A leucine on an exposed strand lay at the centre of the binding site on the target, the bacterial UPF0738 protein SAOUHSC_00941. Tyrosines stood beside it, with aspartates and a helical stretch farther along the surface.

Target sequence: MRLYINEIKIKDDILYCYTEDSIKGLSEVGQMLVDSDNYAFAYTLDDGKAYAYLIFVQETWTMLHENMTKKIIINDELELTEFHQELTYILDNIKGNNNYGKEFVATVEETFDIE

Starting minibinder, 94 residues: MSLREFFEEQVEAFKGTFAEEKLEAAKEAFEEFMKYPGAEGGAFENVEDELEFVDEALKEVEEKVGKKSSNSGAVVEGTLIAKEIVRDWVKKNN

Here is the predicted structure of the unmutated complex.
């Protein structure tokens, strides 16, 4: 199940992200995966029996980069406590690694200001 | 639940979310990882050392599998999938 982030707001030094789908009964797993074909990162949640994925498409990346150190809360109800650590980890894994695809890597590096 | 049982359940749950070639690469990376001594857990005193072992082992697996594969994008994404599943299992069993 894919839950697309379609709105991001900053208030009181907190990054509020919204998906149109309900996240009731979902808890964070705290993994982040790369979907290079769709220019997206997936943050893993579960409902006790199956994974669900919060999808951060390319259009969200500038806001994520500018607010990397801020607390992130989904639908005003779920904090993603591993988000910063996991995003940093996948960015390091992508950096300079053209196996992900040269255009994808260049886009990530430019957006997140990675050398 | 054993690491292998957990991995198989998580890969099944990923069907329809990730391309089949990435899931196949994840399975291949997992099988190479399972060849390492201590891969099934229980050889480490703490979670941090076990996670470091997983990260280092799967970095080596990515390089090994990548040399054999004509689809290097599927290898890197599939290996990341396998690594995150194994890391999740380690965290849940400590």
């Amino acid at each position: 199940m894919r839950l697309y982030i379609n709105e991001i707001k900053i208030k009181d030094d907190i990054l509020y992200c919204y998906t149109e789908d309900s996240i009731k009964g979902l808890s964070e797993v705290g993994q982040m995966l790369v979907d290079s074909d769709n220019y997206a990162f997936a943050y893993t949640l579960d409902d006790g029996k199956a994974y669900a994925y919060l999808i951060f498409v390319q259009e969200t990346w500038t806001m994520l980069h500018e607010n990397m150190t801020k607390k992130i809360i989904i639908n005003d109800e779920l904090e993603l406590t591993e988000f910063h650590q996991e995003l940093t980890y996948i960015l390091d894994n992508i950096k300079g690694n053209n196996n992900y695809g040269k255009e994808f890597v260049a886009t990530v590096e430019e957006t997140f200001d990675i050398e | 639940m054993s690491l292998r049982e957990f991995f198989e359940e998580q890969v099944e749950a990923f069907k329809g979310t990730f391309a089949e070639e990435k899931l196949e690469a994840a399975k291949e990376a997992f099988e190479e990882f399972m060849k390492y001594p201590g891969a099934e857990g229980g050889a480490f005193e703490n979670v941090e050392d076990e996670l470091e072992f997983v990260d280092e082992a799967l970095k080596e697996v990515e390089e090994k599998v990548g040399k054999k594969s004509s689809n290097s994008g599927a290898v890197v994404e599939g290996t990341l999938i396998a690594k995150e599943i194994v890391r999740d299992w380690v965290k849940k069993n400590n």

All structures and binding outcomes here were predicted by computation, and none was measured.

At the start, the binder's fourth helix crossed the target's Leu33 and reached its Asn99 and Tyr100. The first helix and the following loop covered target Tyr51 and Tyr53. Each round altered the parent sequence, meaning the best design up to that point.

The first round put leucine in place of Glu84, and the modelled interaction became much stronger. From the fourth helix, the glutamate had rested against target Gln31 and Leu33, with another negative charge nearby. Leucine kept both contacts and added target Thr44 and Tyr51, while binder Arg87 gained a hydrogen bond to Gln31. Removing a charge from this uncharged patch probably helped. Leu84 was carried forward.

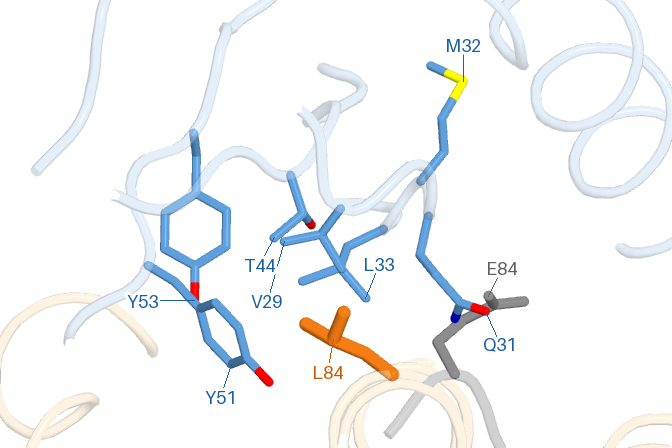
Leucine (orange) in place of binder Glu84 (gray), with target residues in blue, including Gln31, Leu33, Thr44 and Tyr51. Throughout, dashed lines are the polar contacts of just the one model drawn; the text counts only contacts that most of the models share.

With arginine in place of Val76 and histidine in place of Leu84, the modelled interaction got much weaker. Valine had sat against target Asn99 and Tyr100, and leucine on the patch around Leu33. The variant could not be placed reliably on the target. Either larger, more polar side chain may have fitted poorly, and neither was kept.

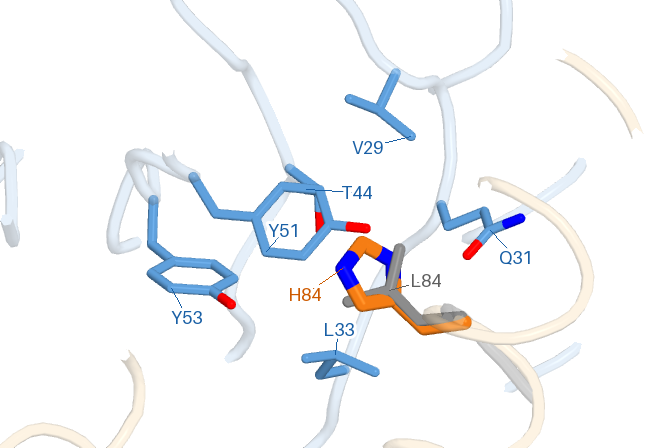
Histidine in place of binder Leu84, with target Gln31, Leu33, Thr44 and Tyr51.

Glutamine in place of Glu77, together with leucine in place of Ile81, greatly weakened the modelled interaction. In the parent's fourth helix, Glu77 hydrogen-bonded to the side chain and backbone of target Ser36, and Ile81 touched target Leu33. Both replacements were chemically modest, yet no dependable binding arrangement emerged to show which had done the harm. The parent sequence stood.

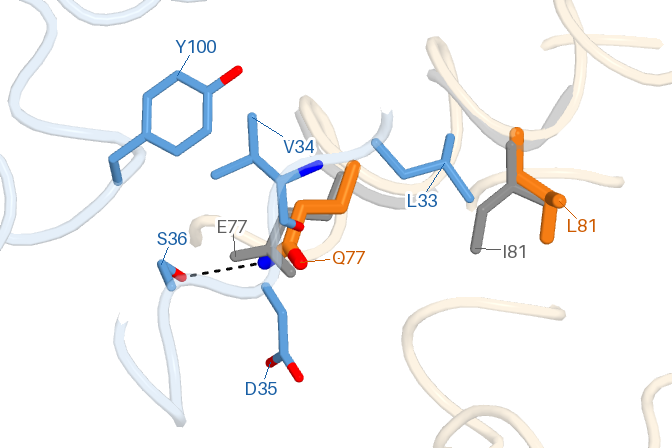
Glutamine and leucine in place of binder Glu77 and Ile81, near target Leu33, Ser36 and Tyr100.

Next came asparagine in place of Lys22, in the second helix, and the modelled interaction was weaker. Lysine had formed salt bridges with target Asp35 and Asp37, whereas the shorter, neutral asparagine found no lasting partner. Binder Thr17 also lost its contacts with target Arg2 and Tyr53, although Phe14 and Phe18 in the binder gained others. Losing a positive charge near the aspartates was a plausible cause. Lysine stayed.

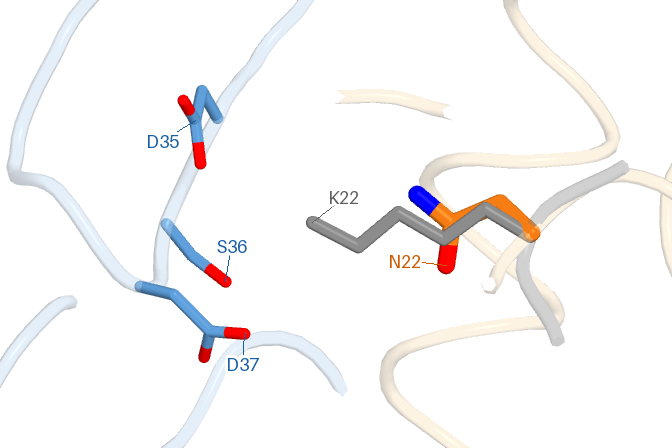
Asparagine in place of binder Lys22, beside target Asp35, Ser36 and Asp37.

Methionine in place of both Leu84 and Ile85 left the modelled interaction about the same. Met84 touched the same target residues as leucine, and Met85 settled against target Tyr51, which isoleucine had only grazed. Flexible nonpolar chains seemed acceptable here, but the added contact brought no clear benefit, and the parent sequence was retained.

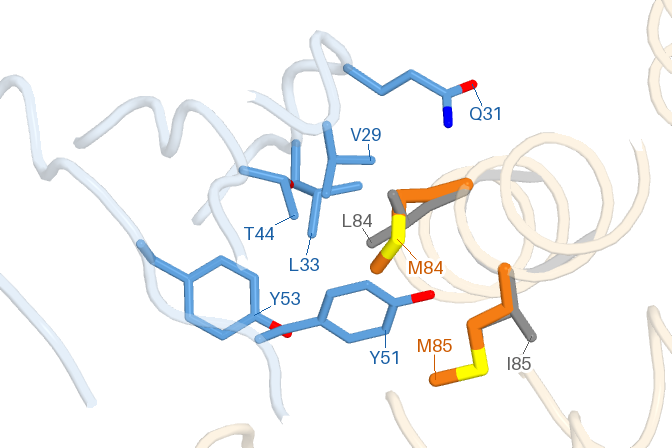
Methionines in place of binder Leu84 and Ile85, with target Gln31, Leu33, Thr44 and Tyr51.

With tryptophan in place of Phe14 and arginine in place of Lys22, the modelled interaction weakened sharply. Phe14, in the first helix, had leaned on target Tyr51 and Tyr53, while Lys22 paired with target Asp35 and Asp37. The replacements preserved aromatic character and charge but added bulk, which may have been hard to accommodate. The variant's placement was too doubtful to tell, and it was set aside.

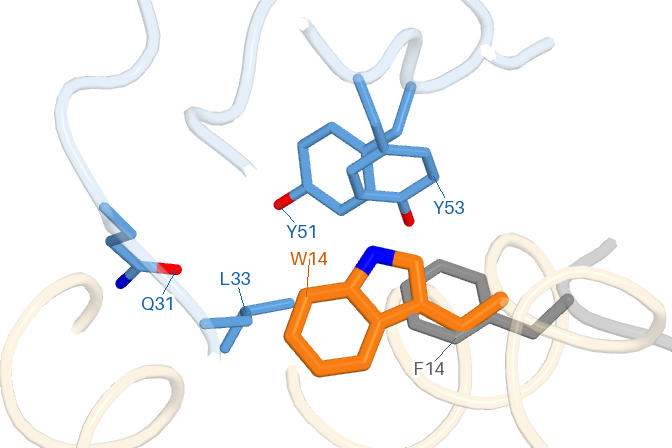
Tryptophan in place of binder Phe14, near target Leu33, Tyr51 and Tyr53.

A round with tyrosine in place of both Leu84 and Arg87 made the modelled interaction far weaker. Leucine had fitted against the target's strands, and arginine had hydrogen-bonded to target Gln31. The new complex was too uncertain to read contacts from. Bulky rings on successive helical turns may have crowded the surface, though neither was tested alone. Both were dropped.

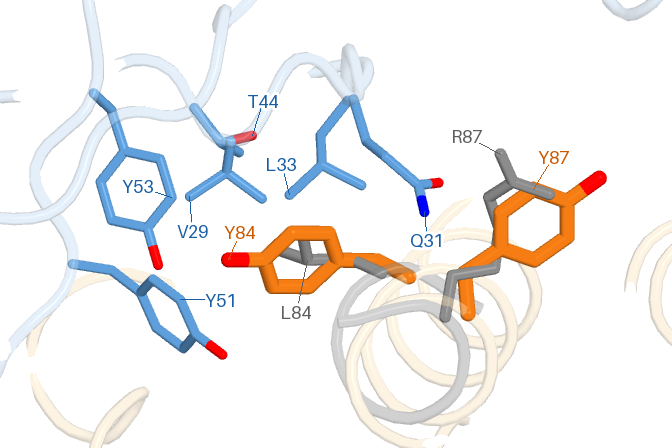
Tyrosines in place of binder Leu84 and Arg87, facing target Val29, Gln31, Leu33 and Tyr51.

Glutamine in place of Leu84 made no appreciable difference to the modelled interaction. Like leucine, it lay against target Gln31, Leu33 and Thr44, but it exchanged Tyr51 for Tyr53 and hydrogen-bonded to Thr44 and Tyr53. Glutamine is close to glutamate in shape, which suggested that the starting residue's drawback had been its charge more than its polarity. Leucine remained.

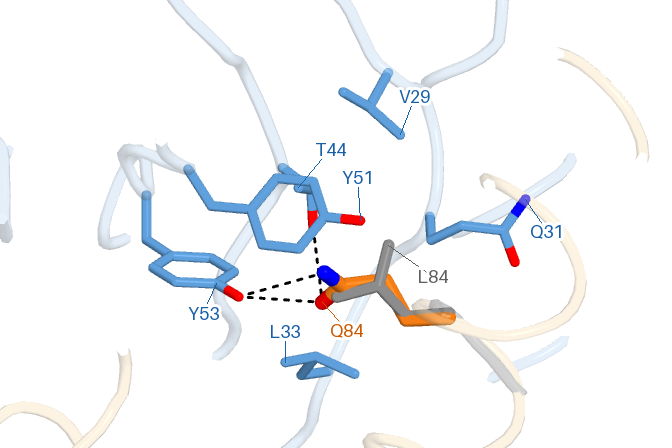
Glutamine in place of binder Leu84, with target Gln31, Leu33, Thr44 and Tyr53.

When glutamate went in place of Lys83, the modelled interaction held roughly steady. This fourth-helix lysine had hydrogen-bonded to target Tyr89, and glutamate did likewise while also resting against it. A tyrosine hydroxyl can donate or accept a hydrogen bond, which may explain why either charge served. The parent kept its lysine.

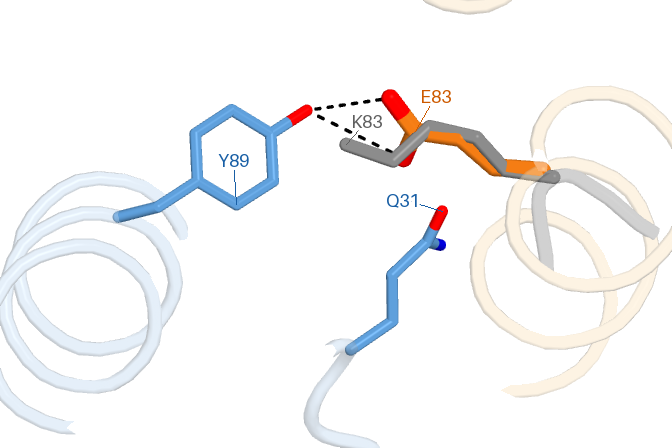
Glutamate in place of binder Lys83, with target Gln31 and Tyr89.

Asparagine in place of Lys22, now combined with leucine in place of Gly73, gave a weaker modelled interaction. The salt bridges to target Asp35 and Asp37 disappeared again, as did binder Thr17's contacts. In the fourth helix, Leu73 reached target Tyr100 but lacked glycine's backbone hydrogen bond to Asn99. Since asparagine alone had caused a similar setback, leucine's contribution was unclear. Neither was adopted.

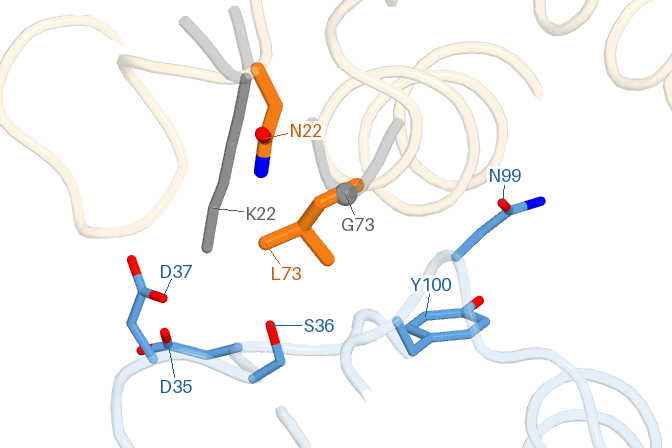
Leucine and asparagine in place of binder Gly73 and Lys22, near target Asp35, Asp37, Asn99 and Tyr100.

Lysine in place of Gly73 strengthened the modelled interaction. It preserved the backbone hydrogen bond to target Asn99, lay along Tyr100 and formed a salt bridge with Asp37, which binder Lys22 gave up. A long chain with a positive tip appeared well suited to a spot between an aromatic ring and an acidic loop. Lys73 entered the parent sequence.

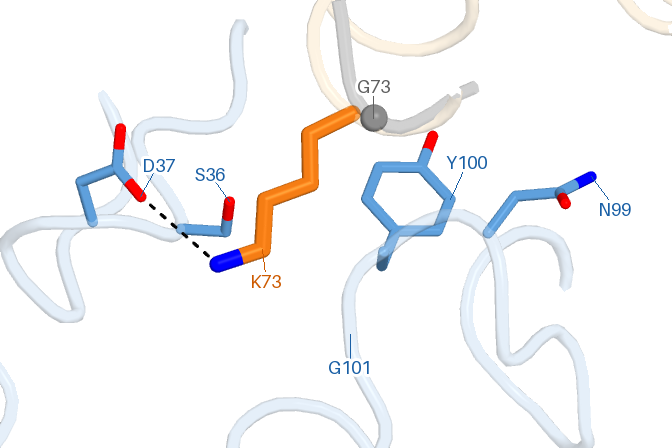
Lysine in place of binder Gly73, with target Asp37, Asn99 and Tyr100.

The next round put lysine in place of Glu77 and tyrosine in place of Lys91, and the modelled interaction got far weaker. Glu77 had hydrogen-bonded to target Ser36, and Lys91, farther along the same helix, to the backbone of target Val29. Disrupting either link could have mattered, but the prediction gave no trustworthy complex to inspect. Both replacements were discarded.

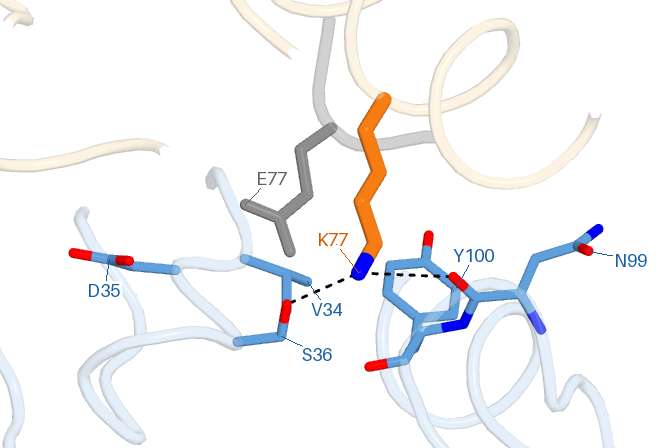
Lysine in place of binder Glu77, near target Val34, Asp35, Ser36 and Tyr100.

With methionine in place of Phe6 and leucine in place of Ala13, both in the first helix, the modelled interaction grew stronger. Position 6 only brushed target Tyr51 before and after. Leu13 reached target Ala50, where alanine had made no consistent contact, and binder Gln10 gained a hydrogen bond to the backbone of target Lys49. The added nonpolar contact may have helped, but the two replacements were not separated, and both were carried forward.

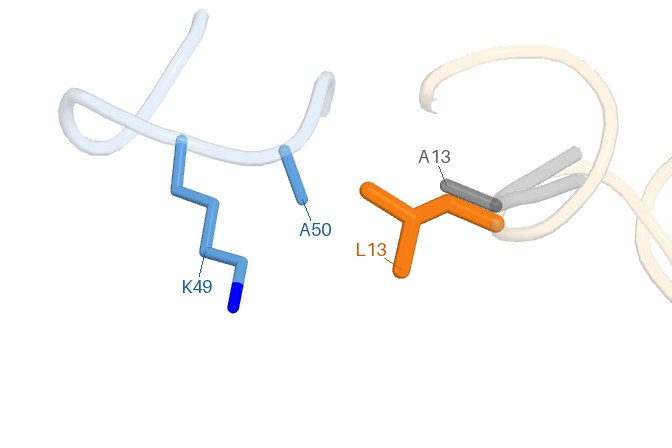
Leucine in place of binder Ala13, beside target Lys49 and Ala50.

Valine in place of Phe14 left the modelled interaction essentially unchanged. The ring had rested on target Tyr51, while the smaller valine only skimmed Tyr51 and Tyr53. Close aromatic contact was apparently dispensable here in this parent, which nevertheless kept its phenylalanine.

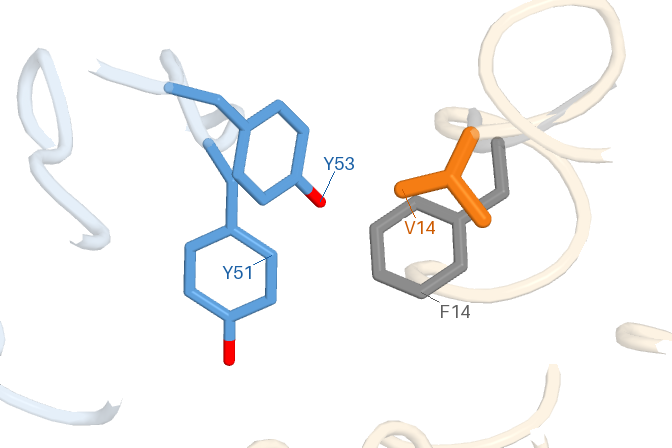
Valine in place of binder Phe14, with target Tyr51 and Tyr53.

Leucine in place of Glu77 made the modelled interaction much weaker. Glutamate had lain against target Val34 and Tyr100 and hydrogen-bonded to Ser36, despite the nearby negative charge of Asp35. Leucine cannot form those side-chain bonds and scarcely reached target Leu33 and Val34. Binder Lys22 also switched from target Asp35 to Asp37. This single replacement pointed to the bonds with Ser36 as an important anchor, and Glu77 stayed.

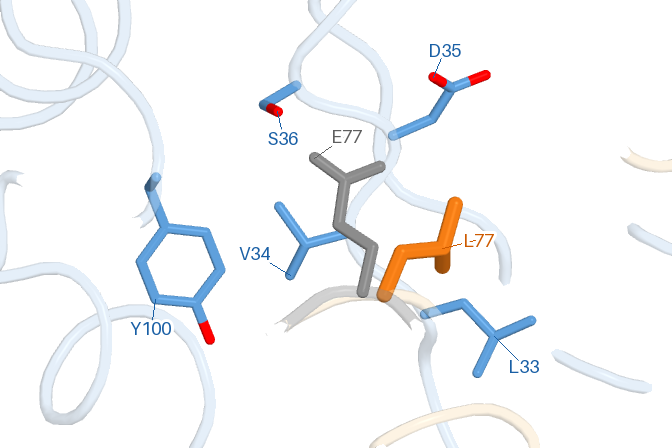
Leucine in place of binder Glu77, with target Leu33, Val34, Ser36 and Tyr100.

With glutamine in place of Arg87, the modelled interaction was much as before. Glutamine kept the hydrogen bond to target Gln31 but lost arginine's broader contact with it. Elsewhere, binder Asp55 and Lys59 reached target Tyr89, while binder Leu80 left target Leu33. These shifts may have offset one another, and arginine was retained.

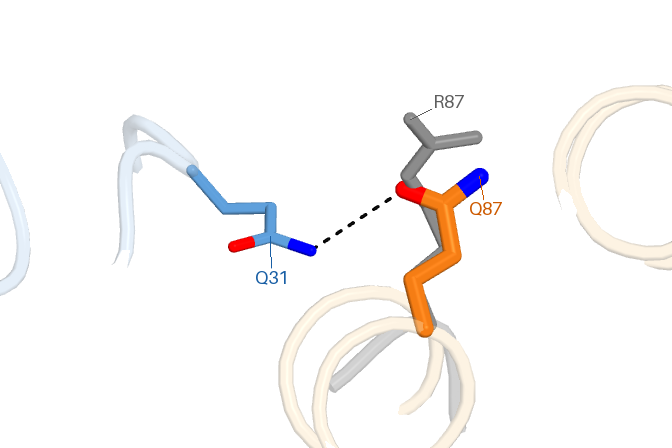
Glutamine in place of binder Arg87, beside target Gln31.

Phenylalanine in place of both Leu13 and Asp88 weakened the modelled interaction greatly, and the binder shifted on the target. Position 13 moved from target Ala50 to Met1, Arg2 and Tyr53. Phe88 touched target Val29 and Gln31 but lacked aspartate's hydrogen bond to Tyr51. Binder Gln10 and Thr17 lost hydrogen bonds too. One or both rings may have pushed the helices out of register, and the parent sequence stood.

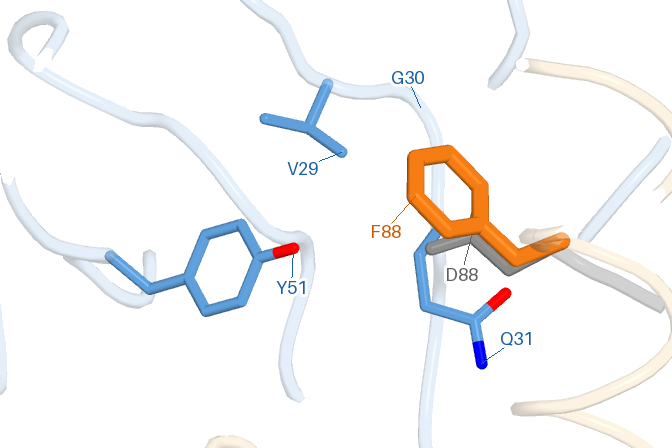
Phenylalanine in place of binder Asp88, with the old binder laid onto the new pose, near target Val29, Gln31 and Tyr51.

Methionine in place of Phe14, along with leucine in place of Gly66, made the modelled interaction stronger. Methionine maintained the contact with target Tyr51. In the third helix, Leu66 met target Asn99, where glycine had had no regular partner, while binder Lys22 lost its salt bridge to target Asp35. A wider contact surface was a possible reason for the gain, though neither replacement was tested alone. Both were kept.

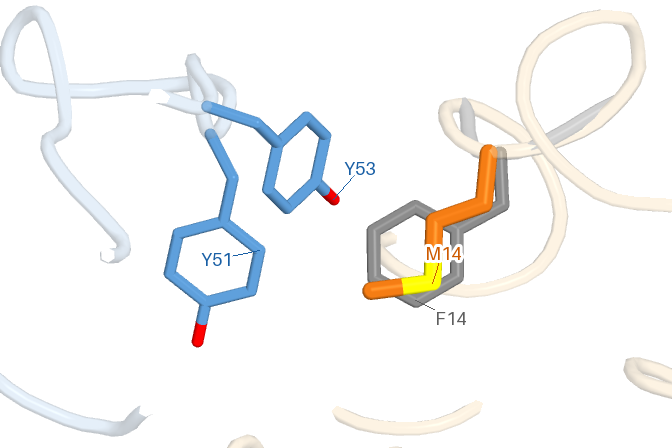
Methionine in place of binder Phe14, with target Tyr51 and Tyr53.

That variant was the best overall, with a modelled interaction far stronger than the starting design's. It carried Met6, Leu13, Met14, Leu66, Lys73 and Leu84.

Final sequence: MSLREMFEEQVELMKGTFAEEKLEAAKEAFEEFMKYPGAEGGAFENVEDELEFVDEALKEVEEKVLKKSSNSKAVVEGTLIAKLIVRDWVKKNN

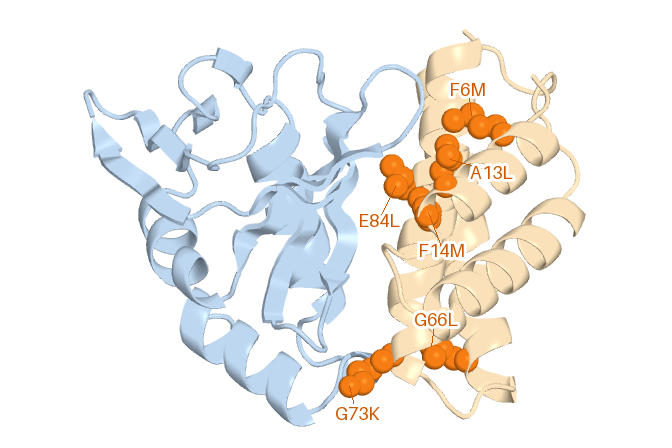
The whole final complex, with the target pale blue, the binder pale orange and side chains that differ from the start as orange spheres.

The predictions favored a helix laid across target Leu33, with binder Leu80, Ile81 and Leu84 forming a nonpolar centre. Position 84 suited an uncharged, nonaromatic side chain, with leucine, methionine and glutamine faring similarly. Toward the target's acidic loop, they favored glutamate at binder position 77 for hydrogen bonds to target Ser36, and lysine at 73 between target Asp37 and Tyr100. Lysine also outperformed asparagine at binder position 22, although its salt bridges were absent from the final model.

At the edges, the favored design set medium-sized nonpolar side chains at binder positions 13, 14 and 66 against target Ala50, Tyr51 and Asn99, and kept the hydrogen bond from binder Asp88 to target Tyr51. Binder positions 83 and 87 tolerated other polar residues that preserved their hydrogen bonds. The predictions argued against replacing Glu77, placing a negative charge at 84, or introducing large aromatic rings into the interface, though the evidence on rings came only from paired replacements.